# How an Antibody Meets a Helical Face of a Pseudomonas TetR-Family Regulator

## The two sequences and the site

The target is a TetR-family transcriptional regulator from Pseudomonas, possibly one domain of it: MAFDRTQQLEQALLAVIAAATKMGVSSDALCAEAVGGLMADRNWQWSLSEHKHGAADEIEEALTKYLLAGVAKSPPTYRESPLL

The binder is an antibody Fv, a heavy-chain and a light-chain variable domain, which began as: VH: EVQLVQSGAEVKKPGESLKISCKGSGYDITSRLIGWVRQMPGEGLEWLGIIDPKDSLTKYSPSFQGQVTISVDKSINTAYLHWSSLKASDTAMYFCARMHRYFFYDDETDDDTVPWGQGTLVTVSS VL: EIQMTQSPSTLSASVGDRVTITCRASQSIGNYLAWYQQKPGKAPKLLIYKASILQSGVPSRFSASGSGTEFTLTISGLQPDDFATYYCQQDSISSWAFGQGTKVEIK

Co-folded model of the target and the binder:
Amino acid sequence: MAFDRTQQLEQALLAVIAAATKMGVSSDALCAEAVGGLMADRNWQWSLSEHKHGAADEIEEALTKYLLAGVAKSPPTYRESPLL
Amino acid sequence: EVQLVQSGAEVKKPGESLKISCKGSGYDITSRLIGWVRQMPGEGLEWLGIIDPKDSLTKYSPSFQGQVTISVDKSINTAYLHWSSLKASDTAMYFCARMHRYFFYDDETDDDTVPWGQGTLVTVSS
Amino acid sequence: EIQMTQSPSTLSASVGDRVTITCRASQSIGNYLAWYQQKPGKAPKLLIYKASILQSGVPSRFSASGSGTEFTLTISGLQPDDFATYYCQQDSISSWAFGQGTKVEIK
């Protein structure tokens, strides 16, 4: 399916948020700093102005999913696919 | 104008179920979280749960976990509160409300609103 | 779950008074704190979000401050329209815990 990369990127972002939380970094603070960096002139060379709002929206959606679903992920709506 | 419009008042008997609707008007409900709150007569506000309408992920208040179900029908821009078996102590005003945007962009003025539904009075008595 | 405690529970005041309502969170909630006004038979109305930011259309006599565990709402120059019940709320993605409310009554 054409969705594999999008799902992989979402899962990667959720994993980074979860790992930061395990290391003692507030998920709210982490994501707020990231959104602030996307919106400000912070000289991140890889950051493109045309993508800043879309990227910030993805961070908010990931934080929302992380906080509502928790560390256990969203297992009630699908079986973890063993299609390894 | 952005509004949340709830279904009308209901009179119920103990043991009956409840389904309250909350229809978004003037906006796409998938754009913001929706929360449900109740207020028993003469008492304060109690949150019941929060849903992300985009994917139906839900967080319930620990006090109400297992007693209430929150859902969304995106095709009609409507959120629902379900209560499986009512008690007389569930007599209350029930509200839905839209959450404020969580992150504010520093290059735009935030003019987001937090509409509340008008409330649905539910009376549970024999 | 975080406990939100308001004080006082009831406050008697006259038009023109300066009133202050406090809210205490049992754990730090940063600045994720909202203040609401509610009149009998009506839905609550948002006054303040992010602990200190005035919602559009709310009179400038309302102000708020605080972070972490201690927050205040202040009405400078109370008006007849301000006699109502006020609630603080943890305003986060995972919790909407409310304080028990502060009723502001005519003296």

Everything below, structures and outcomes alike, was computed by modelling the complex and judging its interface; nothing was measured. Residues are counted sequentially along each chain.

The site is a helical face of the target. Its middle is greasy, with C31, A32, V35, M39, L63, L67 and L68, and charged residues surround it: D28, D57, E60 and E61 are acidic, K52 and K65 basic. In the starting model, heavy-chain F103 filled the greasy middle, and heavy-chain Y105 lay against V35, M39, H53 and A56 while hydrogen-bonding to D57. Heavy-chain L57 covered K65, L68 and A69, heavy-chain L33 and D52 touched T64, and light-chain I93 rested on L63, T64, L67 and L68.

## The CDR-H2 edge, beside K65 and L68

The first variant paired heavy-chain L57->I with K59->S. It was predicted to be deleterious, so the start remained the best design so far. L57 had covered K65, L68 and A69, while K59 only grazed L68. The variant's model was too uncertain to show new contacts. Isoleucine is as greasy as leucine but branched differently, so a poorer fit is possible; the pair leaves the cause open.

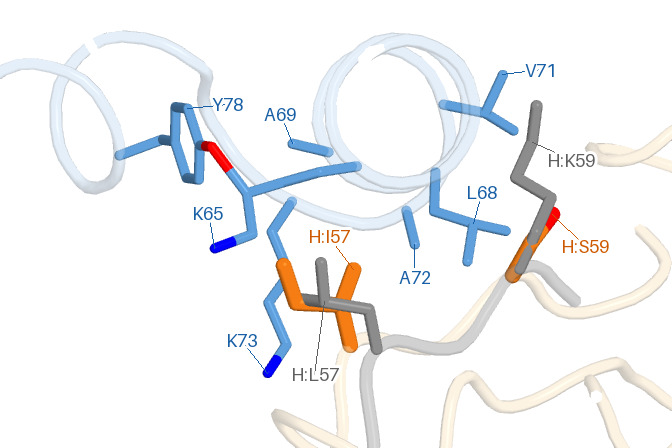
Heavy-chain L57->I and K59->S near K65, L68 and A69, with the old side chains gray, the new ones orange and the target's residues blue. Here and below, any dashes link polar atoms that lie close in one sampled model; the discussion ignores those that don't recur across predictions.

## CDR-H1 and the CDR-H3 loop around D57

Next came heavy-chain L33->F with Y105->F. Predicted binding was greatly reduced, and the variant was dropped. L33 had touched T64, and Y105 had combined packing with its hydrogen bond to D57. No trustworthy pose emerged, but phenylalanine lacks tyrosine's hydroxyl, so losing the polar link to D57 may have contributed.

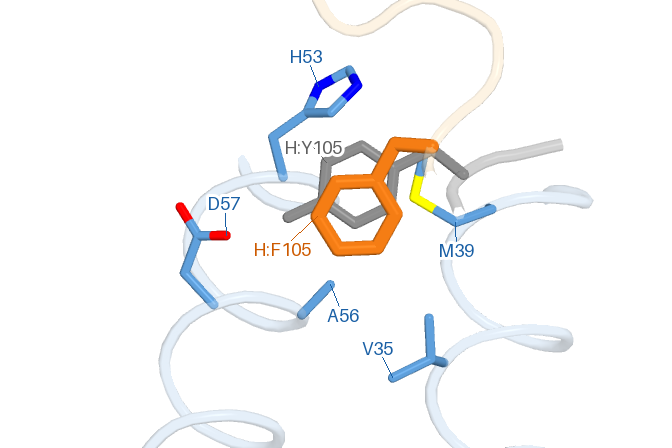
Heavy-chain Y105->F beside V35, M39, H53, A56 and D57.

The same position changed again in a variant with heavy-chain D52->E and Y105->R. This one came out ahead in the prediction and became the best design so far. E52 still touched T64, as D52 had. R105 gave up V35 but kept M39, H53 and A56, formed salt bridges with D57 and E60, and hydrogen-bonded to H53's side chain and backbone. A positive side chain between two acids is a likely reason for the gain, though D52->E was not tested alone.

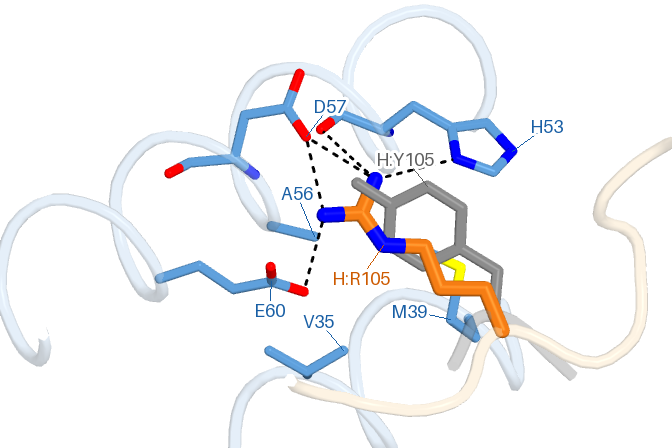
Heavy-chain Y105->R among M39, H53, A56, D57 and E60.

From there, heavy-chain L57->F was joined to R105->Q. The prediction put this variant far behind, and neither mutation was kept. L57 had been packing on K65 and L68, and R105 had been holding D57 and E60. The new contacts could not be modelled with confidence. Glutamine is polar but uncharged, so it cannot replace the salt bridges, which probably mattered here.

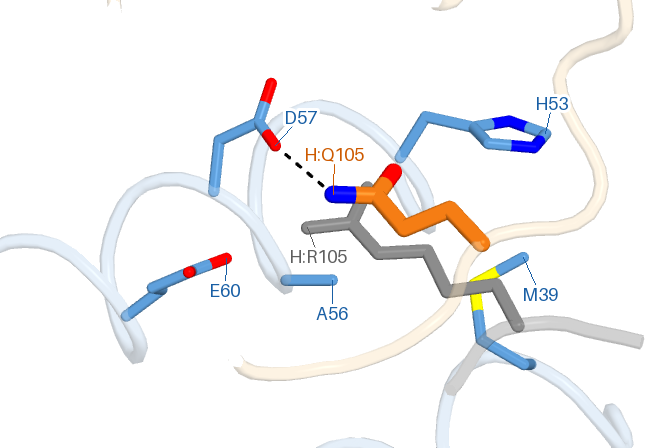
Heavy-chain R105->Q facing M39, H53, A56, D57 and E60.

## Position 57 and its neighbours

Another variant combined heavy-chain L57->A and Y102->S. It was predicted to be strongly deleterious, leaving the best design so far unchanged. Before the change, L57 covered K65 and L68, while Y102 packed on D28 and L63, hydrogen-bonded to D28, and made a backbone hydrogen bond to E60. With no dependable pose for the variant, size is the simplest inference: both replacements are much smaller and could cover less of the target.

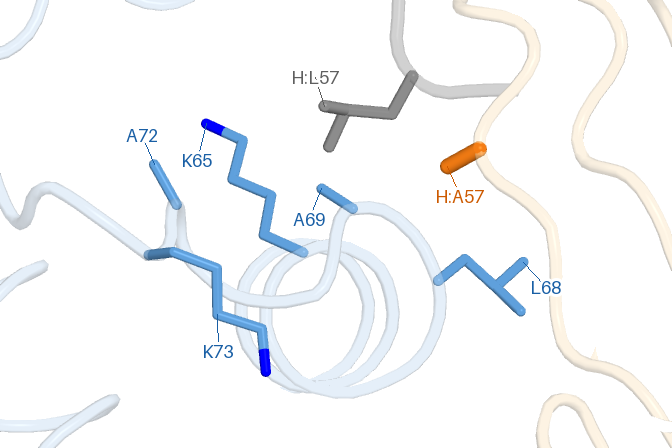
Heavy-chain L57->A near K65, L68 and A69.

Heavy-chain L33->Y and L57->E were then tried together. Predicted binding fell sharply, and both were discarded. L33 was by now only brushing T64, whereas L57 still sat on K65 and L68. Again the model gave no reliable contacts. Glutamate's charge could suit K65 but not greasy L68, a plausible part of the loss.

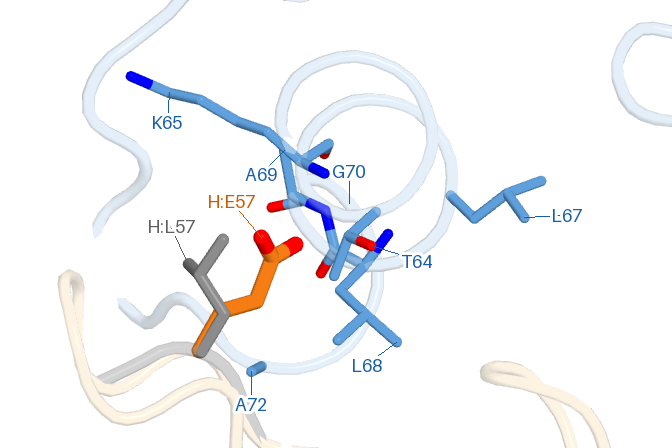
Heavy-chain L57->E near K65, L68 and A69, with the variant laid onto the earlier design's pose.

## Position 52, over T64

The next variant carried heavy-chain E52->W and E108->D. Predicted binding was improved, and both mutations were carried forward. E52 had touched only T64; W52 reached T64 and E61. E108 had merely skimmed H53, and D108 made no lasting contact. Nearby, D106 took over from D107 the salt bridge with K52 and also hydrogen-bonded to H53, while R105 lost its hydrogen bonds to H53. Tryptophan's broad aromatic surface may explain the gain, but the variant did not separate it from E108->D.

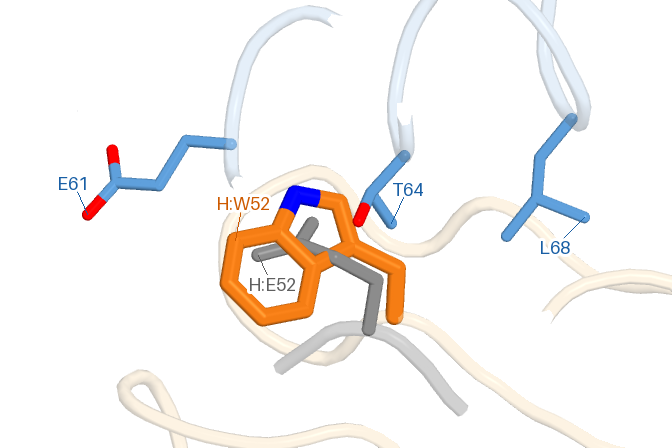
Heavy-chain E52->W over E61 and T64.

## The CDR-H3 core and the light-chain contact

A variant with heavy-chain F104->V and R105->Y followed. It was predicted to be deleterious and went no further. F104 had lightly touched V35 and M39, contacts that V104 did not hold. Y105 packed on V35, M39 and H53 and hydrogen-bonded to D57, but the salt bridges of R105 with D57 and E60 were gone. D106 also let go of K52 and H53. The loss of charge pairing fits the result, without proving which mutation was responsible.

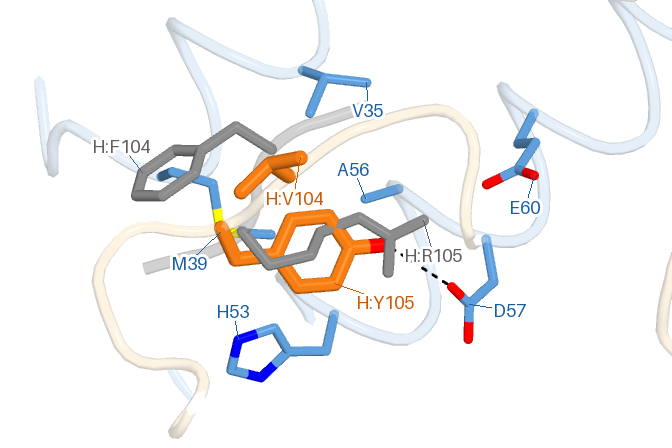
Heavy-chain F104->V and R105->Y near V35, M39, H53, D57 and E60.

Heavy-chain F103->G was next paired with light-chain I93->V. This variant fell behind in the prediction, and the best design so far stood. F103 had packed on C31, A32, V35, E60 and L63; G103 only grazed E60. V93 kept T64, L67 and L68 but lost L63. The whole pose shifted, and F104 moved onto C31. Glycine has no side chain to fill the greasy middle, which probably weakened the interface.

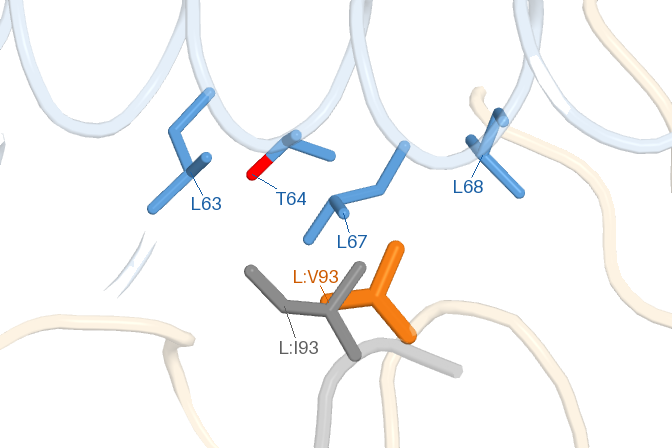
Light-chain I93->V against L63, T64, L67 and L68.

## Positions 101 to 103, near D28 and E60

The following variant joined heavy-chain K59->S to Y102->H. It was predicted to be beneficial, and both changes were adopted. S59 grazed L68 and V71 just as K59 had. H102 kept the hydrogen bond to D28 and the backbone hydrogen bond to E60 but lost the packing on E60 and L63. Elsewhere, F103 added D28 and D55 packed on K65, though D55 also came near E10, another acid, and D106 lost K52 and H53. These mixed changes do not clearly explain the improvement.

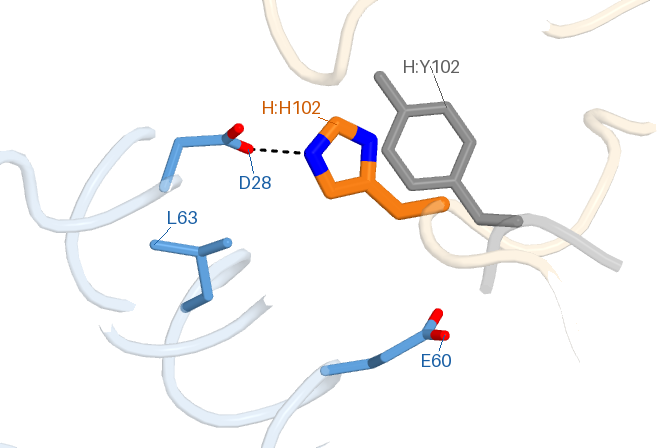
Heavy-chain Y102->H near D28, E60 and L63.

Heavy-chain R101->F and F103->I were then made together. The variant came out far behind and was rejected. R101 had formed a salt bridge with D57, whereas F101 only skimmed E60 and T64. F103 had covered D28, C31, A32, V35, E60 and L63; I103 packed on E60 alone. The pose moved, and H102 lost its hydrogen bonds. Losing a positive charge and a large aromatic ring together is a reasonable explanation, with no way to divide the blame.

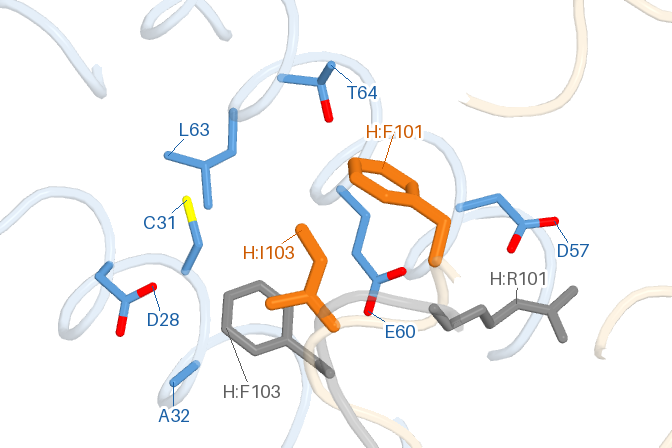
Heavy-chain R101->F and F103->I near D28, C31, A32, D57, E60 and L63.

## CDR-H2 and CDR-H3 together

Heavy-chain L57->H and R105->Q made up another variant. Predicted binding was greatly reduced, so it was set aside. H57 held L68 but lost K65 and A69. Q105 still packed on M39, H53 and A56 and hydrogen-bonded to D57, yet it lost the salt bridges with D57 and E60 and the hydrogen bonds to H53. The pose also shifted. Less greasy cover at one position and no charge at the other both fit the drop.

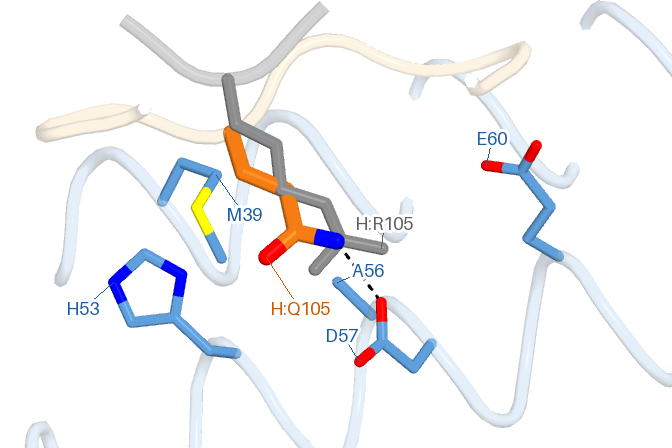
Heavy-chain R105->Q near M39, H53, A56, D57 and E60.

In the variant with heavy-chain L57->M and R101->M, the prediction was again strongly deleterious, and nothing was carried forward. M57 kept all of L57's contacts: K65, L68 and A69. M101, however, lost the salt bridge with D57 and only grazed E60 and T64. H102's hydrogen bonds vanished as the pose shifted. The contacts point more toward the lost charge at 101, but the two mutations were never separated.

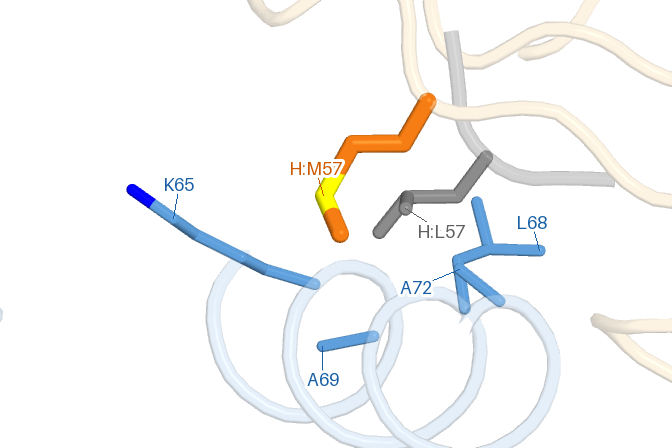
Heavy-chain L57->M on K65, L68 and A69.

Heavy-chain L33->P and D55->S came next. This variant was predicted to be far worse, and the best design so far was retained. P33 lost L33's contact with T64. S55 escaped the neighbouring charge of E10 but gave up K65 and only brushed E61. As the pose shifted, K54 swapped its salt bridge with E61 for one with D57, and H102 lost its hydrogen bonds. Relieving one like-charge contact evidently did not offset the rest.

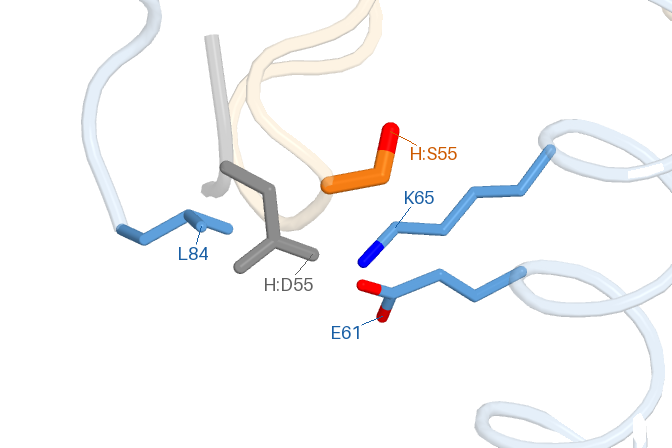
Heavy-chain D55->S near E61 and K65, with the old binder laid onto the new pose.

## Position 105 and light-chain position 93

Heavy-chain R105->Y was combined with light-chain I93->F. Predicted binding dropped heavily, and neither mutation was kept. Y105 retained M39, H53 and A56 and a hydrogen bond to D57, but not the salt bridges or the hydrogen bonds to H53. F93 kept T64 and L67 while losing L63 and L68. Tyrosine's lack of positive charge is a likely contributor, alongside the narrower light-chain contact.

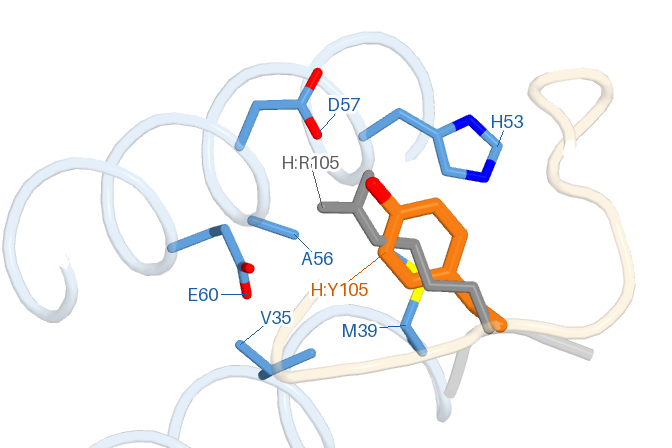
Heavy-chain R105->Y near M39, H53, A56, D57 and E60.

## The final design

The best design overall was the one reached with K59->S and Y102->H. Relative to the start, its heavy chain carries D52->W, K59->S, Y102->H, Y105->R and E108->D; its light chain is unchanged. It is predicted to be far better than the start, with moderate confidence in the modelled interface: VH: EVQLVQSGAEVKKPGESLKISCKGSGYDITSRLIGWVRQMPGEGLEWLGIIWPKDSLTSYSPSFQGQVTISVDKSINTAYLHWSSLKASDTAMYFCARMHRHFFRDDDTDDDTVPWGQGTLVTVSS VL: EIQMTQSPSTLSASVGDRVTITCRASQSIGNYLAWYQQKPGKAPKLLIYKASILQSGVPSRFSASGSGTEFTLTISGLQPDDFATYYCQQDSISSWAFGQGTKVEIK

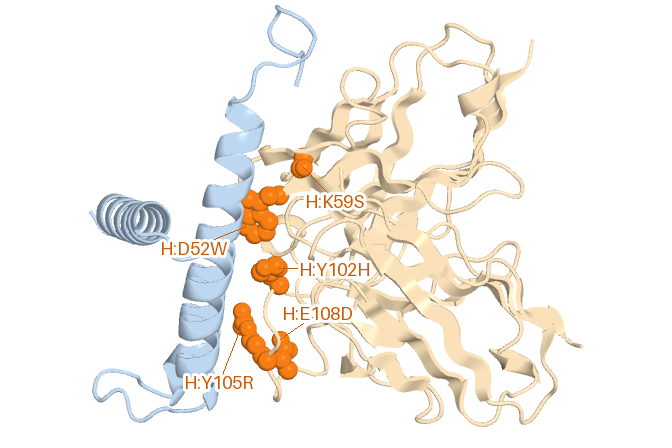
The whole final complex, with the target pale blue, the binder pale orange and the side chains that differ from the start shown as orange spheres.

## What this target wants from a binder

The predictions favor a large aromatic side chain at heavy-chain 103, filling the greasy middle around C31, A32, V35 and L63. Glycine and isoleucine there both came in losing variants.

They favor positive charge facing D57 and E60. Arginine at heavy-chain 105 was part of a gain, and the variants replacing it with glutamine or tyrosine all lost. Arginine at 101 also pairs with D57, and both variants without it fared much worse.

At heavy-chain 57, leucine over K65, L68 and A69 outlasted isoleucine, phenylalanine, alanine, glutamate, histidine and methionine. Every one was tested beside another mutation, so the preference is consistent but not isolated. The same caution applies to leucine at heavy-chain 33 and isoleucine at light-chain 93, whose replacements also appeared only in losing pairs.

Tryptophan at heavy-chain 52, over T64 and E61, and histidine at 102, bonded to D28, each arrived in a winning pair; serine at 102 appeared in a losing one. The safest course by these predictions is to avoid hollowing out the greasy middle or removing the positive charges beside D57 and E60.